# An antibody Fv against a helical repeat protein

A lone phenylalanine lay among the tyrosines and charged side chains of a mostly helical site on a TPR-repeat protein from Methanothrix harundinacea. An antibody Fv was modelled against this site and altered one swap at a time, each variant being compared with the working design, the best so far. All structures and binding outcomes here were computed, with no affinity measurements behind them.

Target: MKRPSEALDCYDVAAGIDPTDGAVWRNRGTILQSLGRLEEAVESYDRALAIDPASADLWYIRGTALDGLMRHEEAIESYDSALAINPGDARSWNRKGDAFYKLGQHRKAVECYDKFIELSSR

Starting Fv: VH: EVKLEESGGGLVQPGGSMKLSCAASGFDFSNSRMDWVRQSPEKGLEWVAEITSKSMNYAIHYAESVKGRFTVSRDDSKSSVYLQMNSLRAEDTGIYYCSGPTLKYWGQGTLVTVSA VL: QVVLTQSPGIMSASPGEKVTITCSASSSLIQLYWFQQKPGTSPKLWIYSASNLVSGVPARFRGSGSGTSYSLTISRMEAEDAATYYCQQNFQYPKTFGGGTKLEIK

The two are predicted to dock like this:
Amino acid sequence: MKRPSEALDCYDVAAGIDPTDGAVWRNRGTILQSLGRLEEAVESYDRALAIDPASADLWYIRGTALDGLMRHEEAIESYDSALAINPGDARSWNRKGDAFYKLGQHRKAVECYDKFIELSSR
Amino acid sequence: EVKLEESGGGLVQPGGSMKLSCAASGFDFSNSRMDWVRQSPEKGLEWVAEITSKSMNYAIHYAESVKGRFTVSRDDSKSSVYLQMNSLRAEDTGIYYCSGPTLKYWGQGTLVTVSA
Amino acid sequence: QVVLTQSPGIMSASPGEKVTITCSASSSLIQLYWFQQKPGTSPKLWIYSASNLVSGVPARFRGSGSGTSYSLTISRMEAEDAATYYCQQNFQYPKTFGGGTKLEIK
Repeated sequence: MKRPSEALDCYDVAAGIDPTDGAVWRNRGTILQSLGRLEEAVESYDRALAIDPASADLWYIRGTALDGLMRHEEAIESYDSALAINPGDARSWNRKGDAFYKLGQHRKAVECYDKFIELSSR
Repeated sequence: EVKLEESGGGLVQPGGSMKLSCAASGFDFSNSRMDWVRQSPEKGLEWVAEITSKSMNYAIHYAESVKGRFTVSRDDSKSSVYLQMNSLRAEDTGIYYCSGPTLKYWGQGTLVTVSA
Repeated sequence: QVVLTQSPGIMSASPGEKVTITCSASSSLIQLYWFQQKPGTSPKLWIYSASNLVSGVPARFRGSGSGTSYSLTISRMEAEDAATYYCQQNFQYPKTFGGGTKLEIK
């Protein structure tokens, strides 16, 4: 997005108009994340999840923002929430493995990568 | 359909340089660690280098035999990984494979021959 | 550096025969992969984390082992199983392969 600050202004206006629109909060979060404003991105994702907690994709994206903040344990919890909804999400398994690896928990990382390999066979 | 396609191999004199490319499609390349592996009759399969994903801060590891001479890099916008090979030696001769994530998928390889 | 030693280097088996290929490591491994390679083709991941068959691998294959001792077993050899098999460890740098076991059909 070559004008992400203008897109953010649009989503701020849209959230003011309808704060119960989960898609507005999700999209606001992705723009904030692209700008490197990761704590604000997580807050926007949390608002979106309060409206629709059954979105595996949203839990996944939240996890990636937490990883960017170096909050790897919280990222794992977010990926686990995504996997509870969609256990076949190879992306979440891969990212969970990376988070465990960064925490020095290599055996748990391998278990996650095994799931990624299994799911990526299809 | 997953595809990995290596290119850039050929004949080169000792001390020369060569750059290999690998174009990837059909999987989540930007979140995948990628490897270069080579094969020769004398040494069999030999791991050369790994470059990790953005989430792993693009960490790089090299085999001792190539450290200081080879450079691995990636361009996530082109779903491509590269191997710059400098100061080539006869023992670098072999088929070079691009592989990932975690050595699951392999290309068909590109032949590098280092000969006077 | 983790050295992987495969045994035997070459073997032949008749159709229906049980085949066992071993891989020993100089130190305990986090995990071990097996690859199959036929002449003129690239290696294929065959077994991951010692015992998990990649999708499409025939059920007659079995991987086993832990620590420093691993094996690949074919319960009944078939002609299509003739190939070179490599063990590989992927998480202890530098990553290393075994020297390979060439399995031929009699």

Numbering is sequential along each chain. Binder residues are marked VH or VL, and unmarked residues belong to the target.

## VH: T to L at position 102

With T to L at position 102 of VH, predicted affinity rose above that of the starting design. Threonine in this CDR-H3 position had only grazed I117, whereas leucine lay against Y113, F116 and I117. The longer, nonpolar side chain probably covered this hydrophobic patch more fully. The variant became the working design.

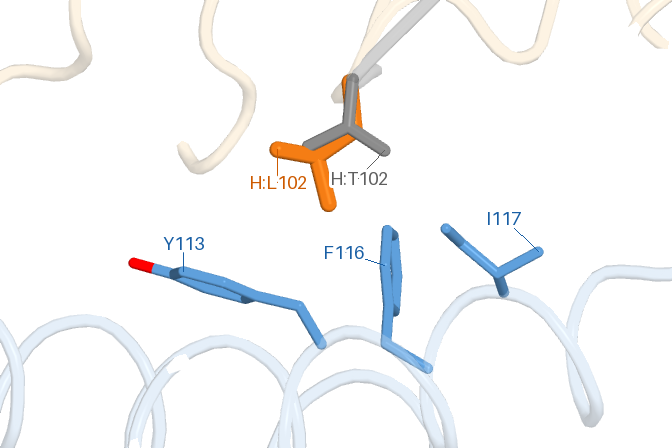
VH T to L at position 102 beside Y113, F116 and I117, with the old side chain gray, the new one orange and target residues blue. These views use one predicted model apiece and draw its polar contacts as dashes; only those that persist from model to model count as bonds in the text.

## VL: Y to A at position 48

Y to A at position 48 of VL was predicted to be highly detrimental to binding. This framework tyrosine had rested across D114, I117 and E118, and alanine kept no steady contact. A new hydrogen bond from VL Y33 to D114 apparently could not make up for the broad ring, and the tyrosine stayed.

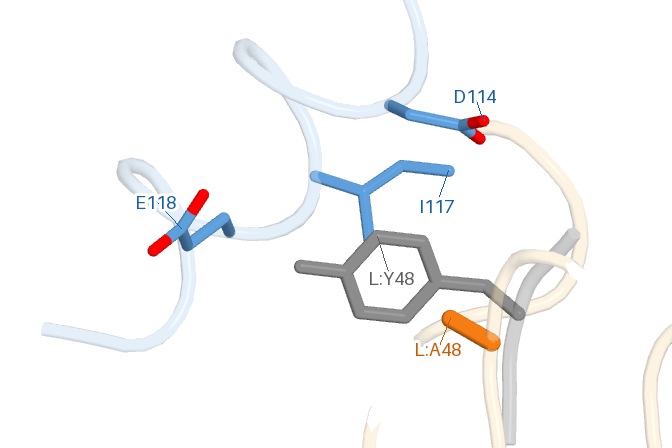
VL Y to A at position 48, with D114, I117 and E118.

## VH: L to S at position 102

L to S at position 102 of VH greatly hindered modelled binding. Serine still met I117 but lost Y113 and F116. Like the original threonine, it seemed too short and polar for the aromatic surface, so leucine was retained.

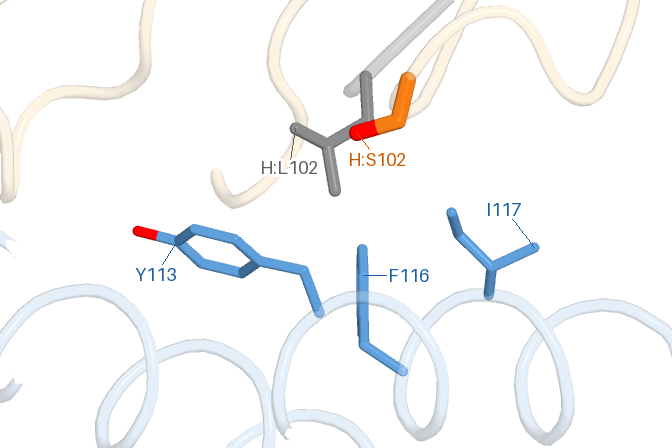
VH L to S at position 102, with Y113, F116 and I117.

## VL: L to E at position 29

L to E at position 29 of VL, in CDR-L1, disfavored binding in the prediction. Both side chains merely brushed R107, and glutamate formed no salt bridge.

The changes lay elsewhere. R107 gained a hydrogen bond to the VL I30 backbone and contact with VL F91, while VL Y33 bonded to D114. However, VH N31 lost its bond to Y60, VH L102 left F116, and VL F91 left Y113. This rearrangement may have cost more than it returned, and the swap was dropped.

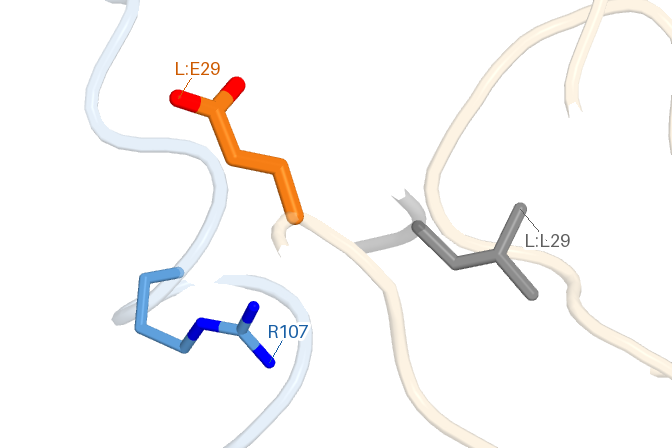
VL L to E at position 29, with R107.

## VL: I to D at position 30

Per the model, I to D at position 30 of VL impaired recognition of the target. Isoleucine had made light contact with H106, R107 and V110, and aspartate exchanged this for a salt bridge to R107. Pairing charges requires both to shed some water, which may have left the bridge worth less than the nonpolar contact. Isoleucine remained.

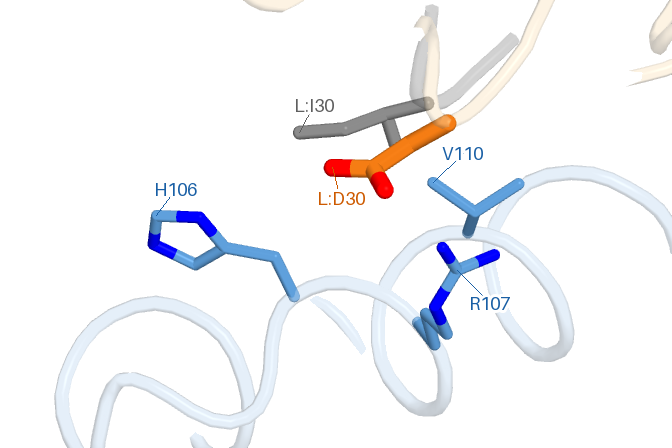
VL I to D at position 30, with H106, R107 and V110.

## VH: S to A at position 55

After S to A at position 55 of VH, predicted affinity stayed about level. The CDR-H2 serine had hydrogen-bonded to D98 and made a backbone hydrogen bond with K102, while alanine leaned on R95 instead. The hydroxyl thus appeared dispensable, but the working design was unchanged.

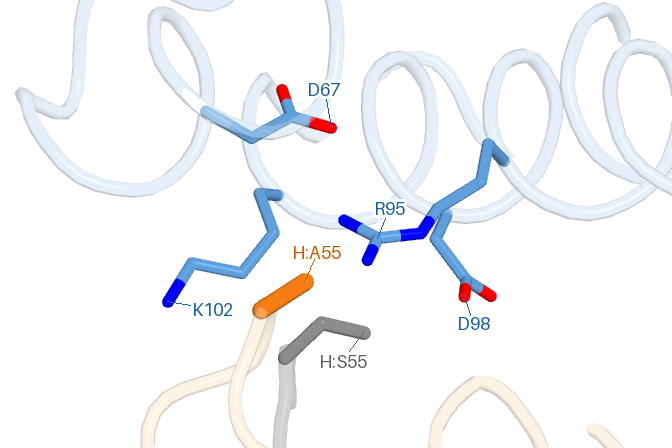
VH S to A at position 55, with D67, R95, D98 and K102.

## VH: S to K at position 55

S to K at position 55 of VH was computed to be severely detrimental. The model could not place this variant reliably, so no new contacts could be read. A long, positive side chain may have fitted poorly near R95 and K102, where serine and alanine had both been accommodated. Serine was kept.

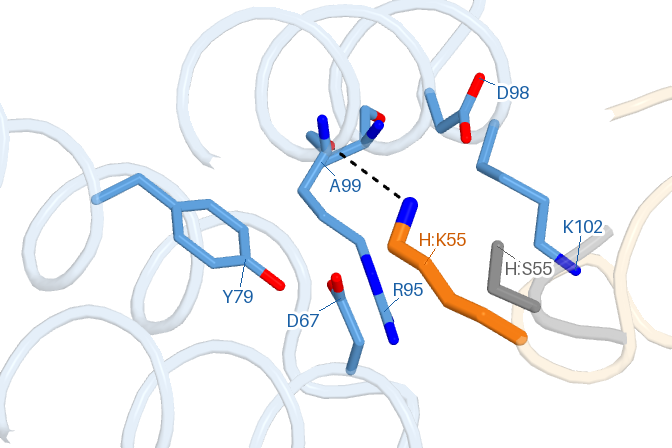
VH S to K at position 55, with D67, Y79, R95, D98, A99 and K102.

## VH: N to D at position 31

N to D at position 31 of VH helped predicted binding. The CDR-H1 asparagine had hydrogen-bonded to Y60 and R95 and made a backbone bond with N94. Aspartate kept the backbone bond and settled against R95 in a salt bridge, though the Y60 bond was absent in this model. Adding charge without changing shape probably strengthened an existing pairing. The swap entered the working design.

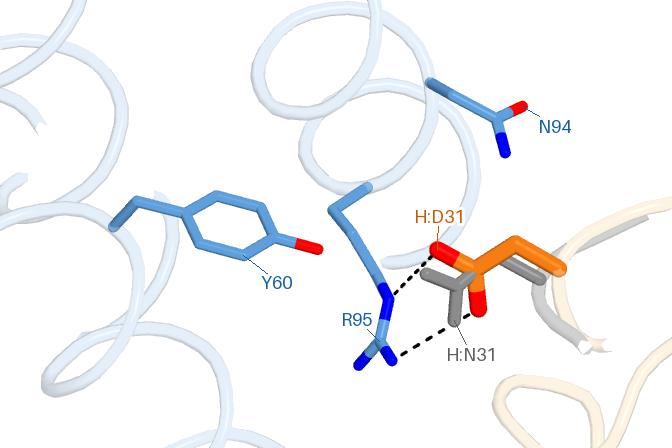
VH N to D at position 31, with Y60, N94 and R95.

## VH: K to L at position 104

K to L at position 104 of VH, in CDR-H3, favored modelled binding. Lysine had hydrogen-bonded to the I117 backbone and to S121, against which it also lay. Leucine simply rested on S120. The contacts alone did not explain the gain, although removing a charge with no acidic partner may have helped. Leucine was carried forward.

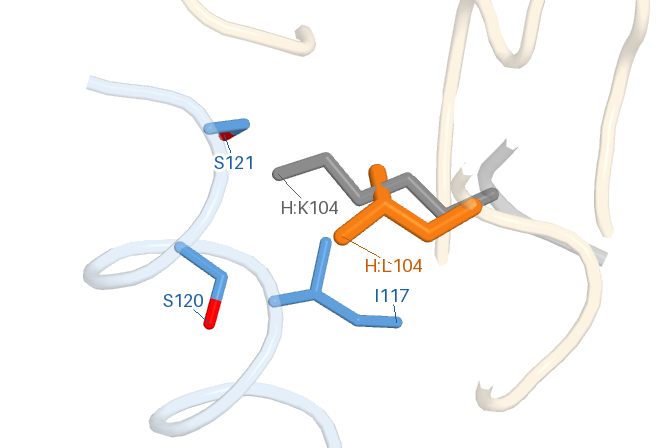
VH K to L at position 104, with I117, S120 and S121.

## VH: R to K at position 33

R to K at position 33 of VH was predicted to leave recognition essentially intact. Lysine reproduced both the salt bridge to D98 and the hydrogen bond to Y113, suggesting that either long, positive side chain suited this CDR-H1 position. Arginine stayed.

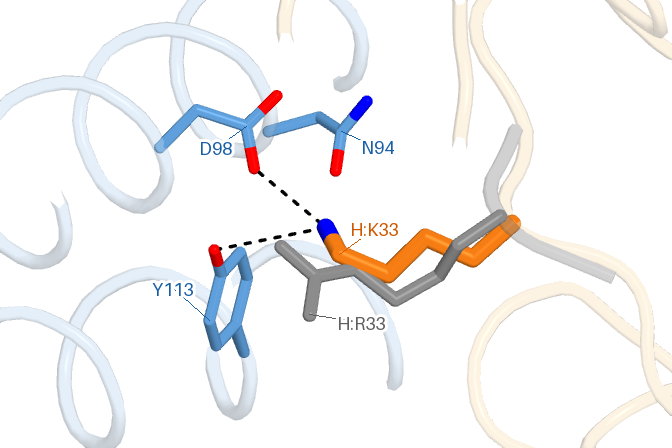
VH R to K at position 33, with N94, D98 and Y113.

## VH: L to Y at position 104

With L to Y at position 104 of VH, predicted affinity sank far below that of the working design. Tyrosine touched more of the target, adding I117 and S121 to S120. Yet VH Y105 lost its hydrogen bond to the S120 backbone, and VL Y48 lost contact with E118. The bulky ring probably displaced its neighbors, and leucine was retained.

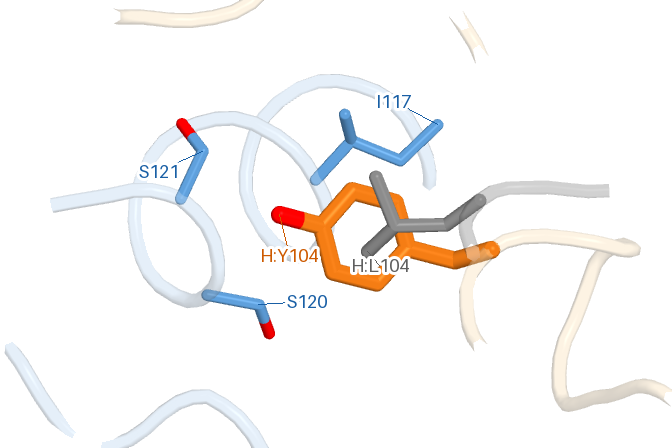
VH L to Y at position 104, with I117, S120 and S121.

## VL: F to Y at position 91

F to Y at position 91 of VL was roughly neutral for computed binding. The CDR-L3 phenylalanine by now only skimmed H106. Tyrosine met Y101, H106 and V110 and hydrogen-bonded to H106, but these added contacts brought no clear benefit. The swap was not adopted.

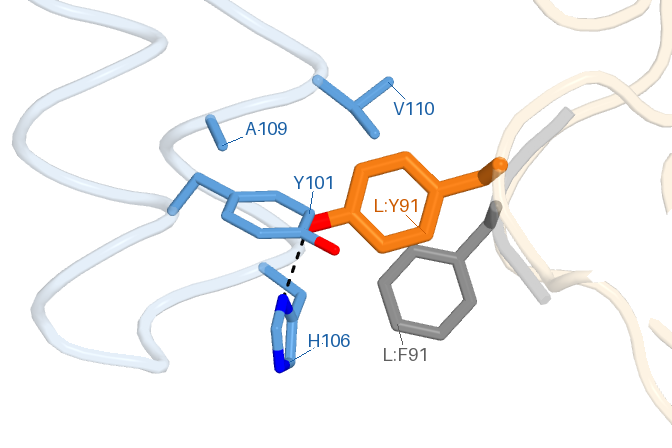
VL F to Y at position 91, with Y101, H106, A109 and V110.

## VH: Y to R at position 105

Y to R at position 105 of VH made little difference to predicted binding. Both residues hydrogen-bonded to the S120 backbone, so this CDR-H3 position seemed not to need a ring. The working design kept tyrosine.

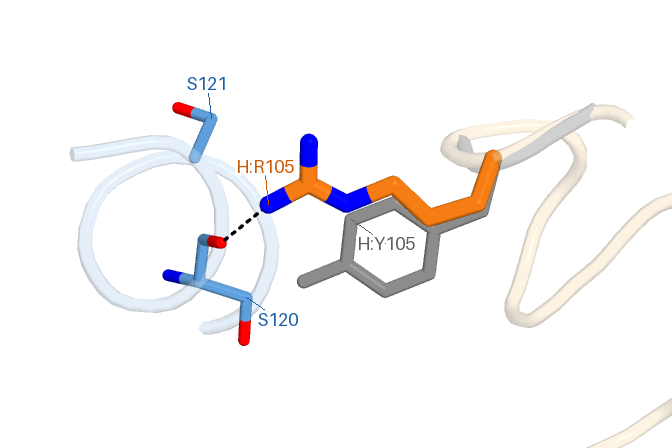
VH Y to R at position 105, with S120 and S121.

## VH: S to K at position 55, in the updated design

S to K at position 55 of VH, now alongside VH D31 and VH L104, strongly disfavored modelled binding. Lysine preserved serine's contact with R95 and its backbone bond with K102, and it reached D98 without forming a salt bridge. No lost contact explained the drop, but crowding or repulsion near R95 and K102 would fit both lysine trials. Serine again remained.

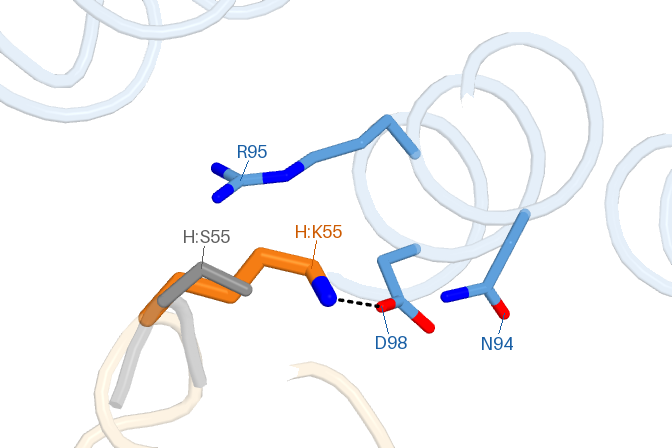
VH S to K at position 55, with N94, R95 and D98.

## VH: D to I at position 31

Per the model, D to I at position 31 of VH weakened recognition. Isoleucine lay against R91 and N94 and kept the backbone bond with N94. It gave up the R95 salt bridge and a hydrogen bond to Y60, which aspartate made in the current working design. VH S55 gained a bond to R95, apparently too little to replace the charge pair. Aspartate was kept.

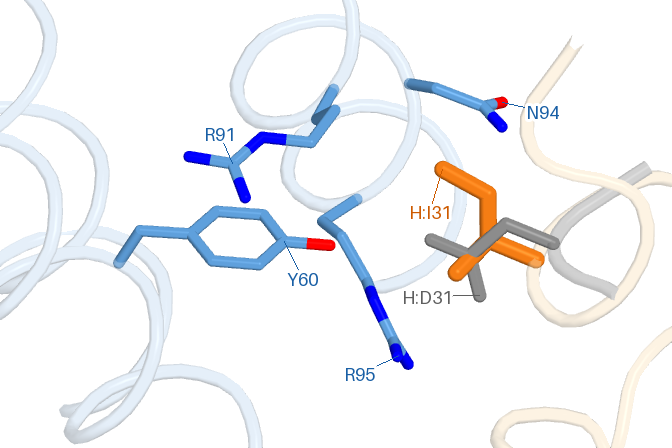
VH D to I at position 31, with Y60, R91, N94 and R95.

## VH: S to N at position 53

After S to N at position 53 of VH, expected affinity held about level. The CDR-H2 serine had scarcely reached D98, whereas asparagine hydrogen-bonded to it, and VH S55 gained contact with D98 and a bond to K102. Meanwhile, VH D31 lost its Y60 bond and came close to the like-charged D98. Gains and losses may have cancelled, and serine stayed.

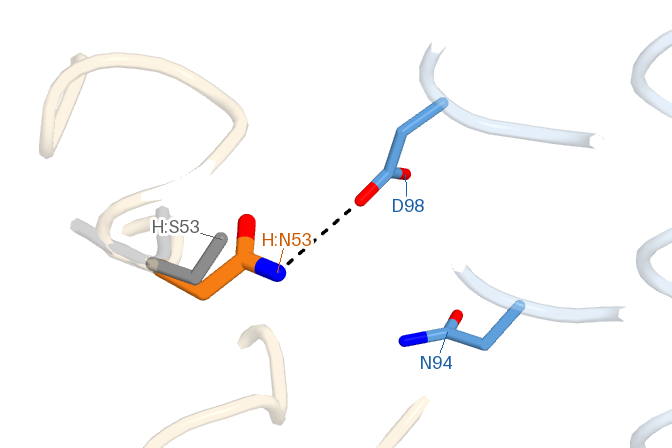
VH S to N at position 53, with N94 and D98.

## VL: F to Q at position 91

F to Q at position 91 of VL was predicted to be detrimental. Glutamine made no lasting target contact. Phenylalanine's touch on H106 had been too light to explain the loss readily, but the comparable result with tyrosine suggested that an aromatic ring mattered here. Phenylalanine was retained.

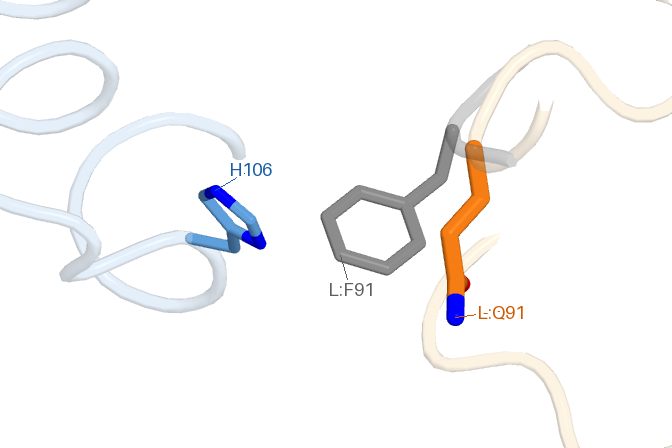
VL F to Q at position 91, with H106.

## What the predictions favored

The best design carried three VH swaps: T to L at position 102, N to D at position 31 and K to L at position 104. Its predicted binding was far better than that of the start, and its interface was modelled with confidence.

Final Fv: VH: EVKLEESGGGLVQPGGSMKLSCAASGFDFSDSRMDWVRQSPEKGLEWVAEITSKSMNYAIHYAESVKGRFTVSRDDSKSSVYLQMNSLRAEDTGIYYCSGPLLLYWGQGTLVTVSA VL: QVVLTQSPGIMSASPGEKVTITCSASSSLIQLYWFQQKPGTSPKLWIYSASNLVSGVPARFRGSGSGTSYSLTISRMEAEDAATYYCQQNFQYPKTFGGGTKLEIK

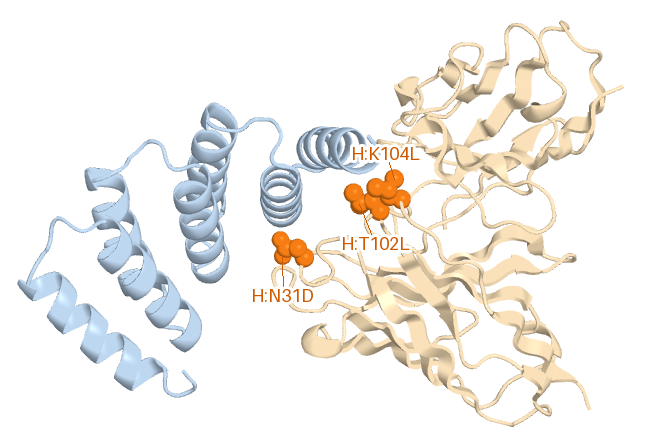
The whole final complex, with the target pale blue, the binder pale orange and side chains that differ from the start as orange spheres.

The predictions favored nonpolar cover for the target's last helix: leucine at VH 102 against Y113, F116 and I117, the framework tyrosine at VL 48 across D114, I117 and E118, and leucine at VH 104 beside S120. On the polar side, they favored aspartate at VH 31 facing R95, and accepted arginine or lysine at VH 33 facing D98. VH 55 was best kept small, VL 91 aromatic, and VL 29 and 30 hydrophobic, while VH 53 and 105 tolerated the alternatives tried.

The changes to avoid were shrinking VH 102 or VL 48, placing lysine at VH 55 or tyrosine at VH 104, making VH 31 nonpolar, and putting acids at VL 29 or 30 near R107. Extra contacts did not by themselves improve predicted binding, particularly when neighboring residues lost theirs.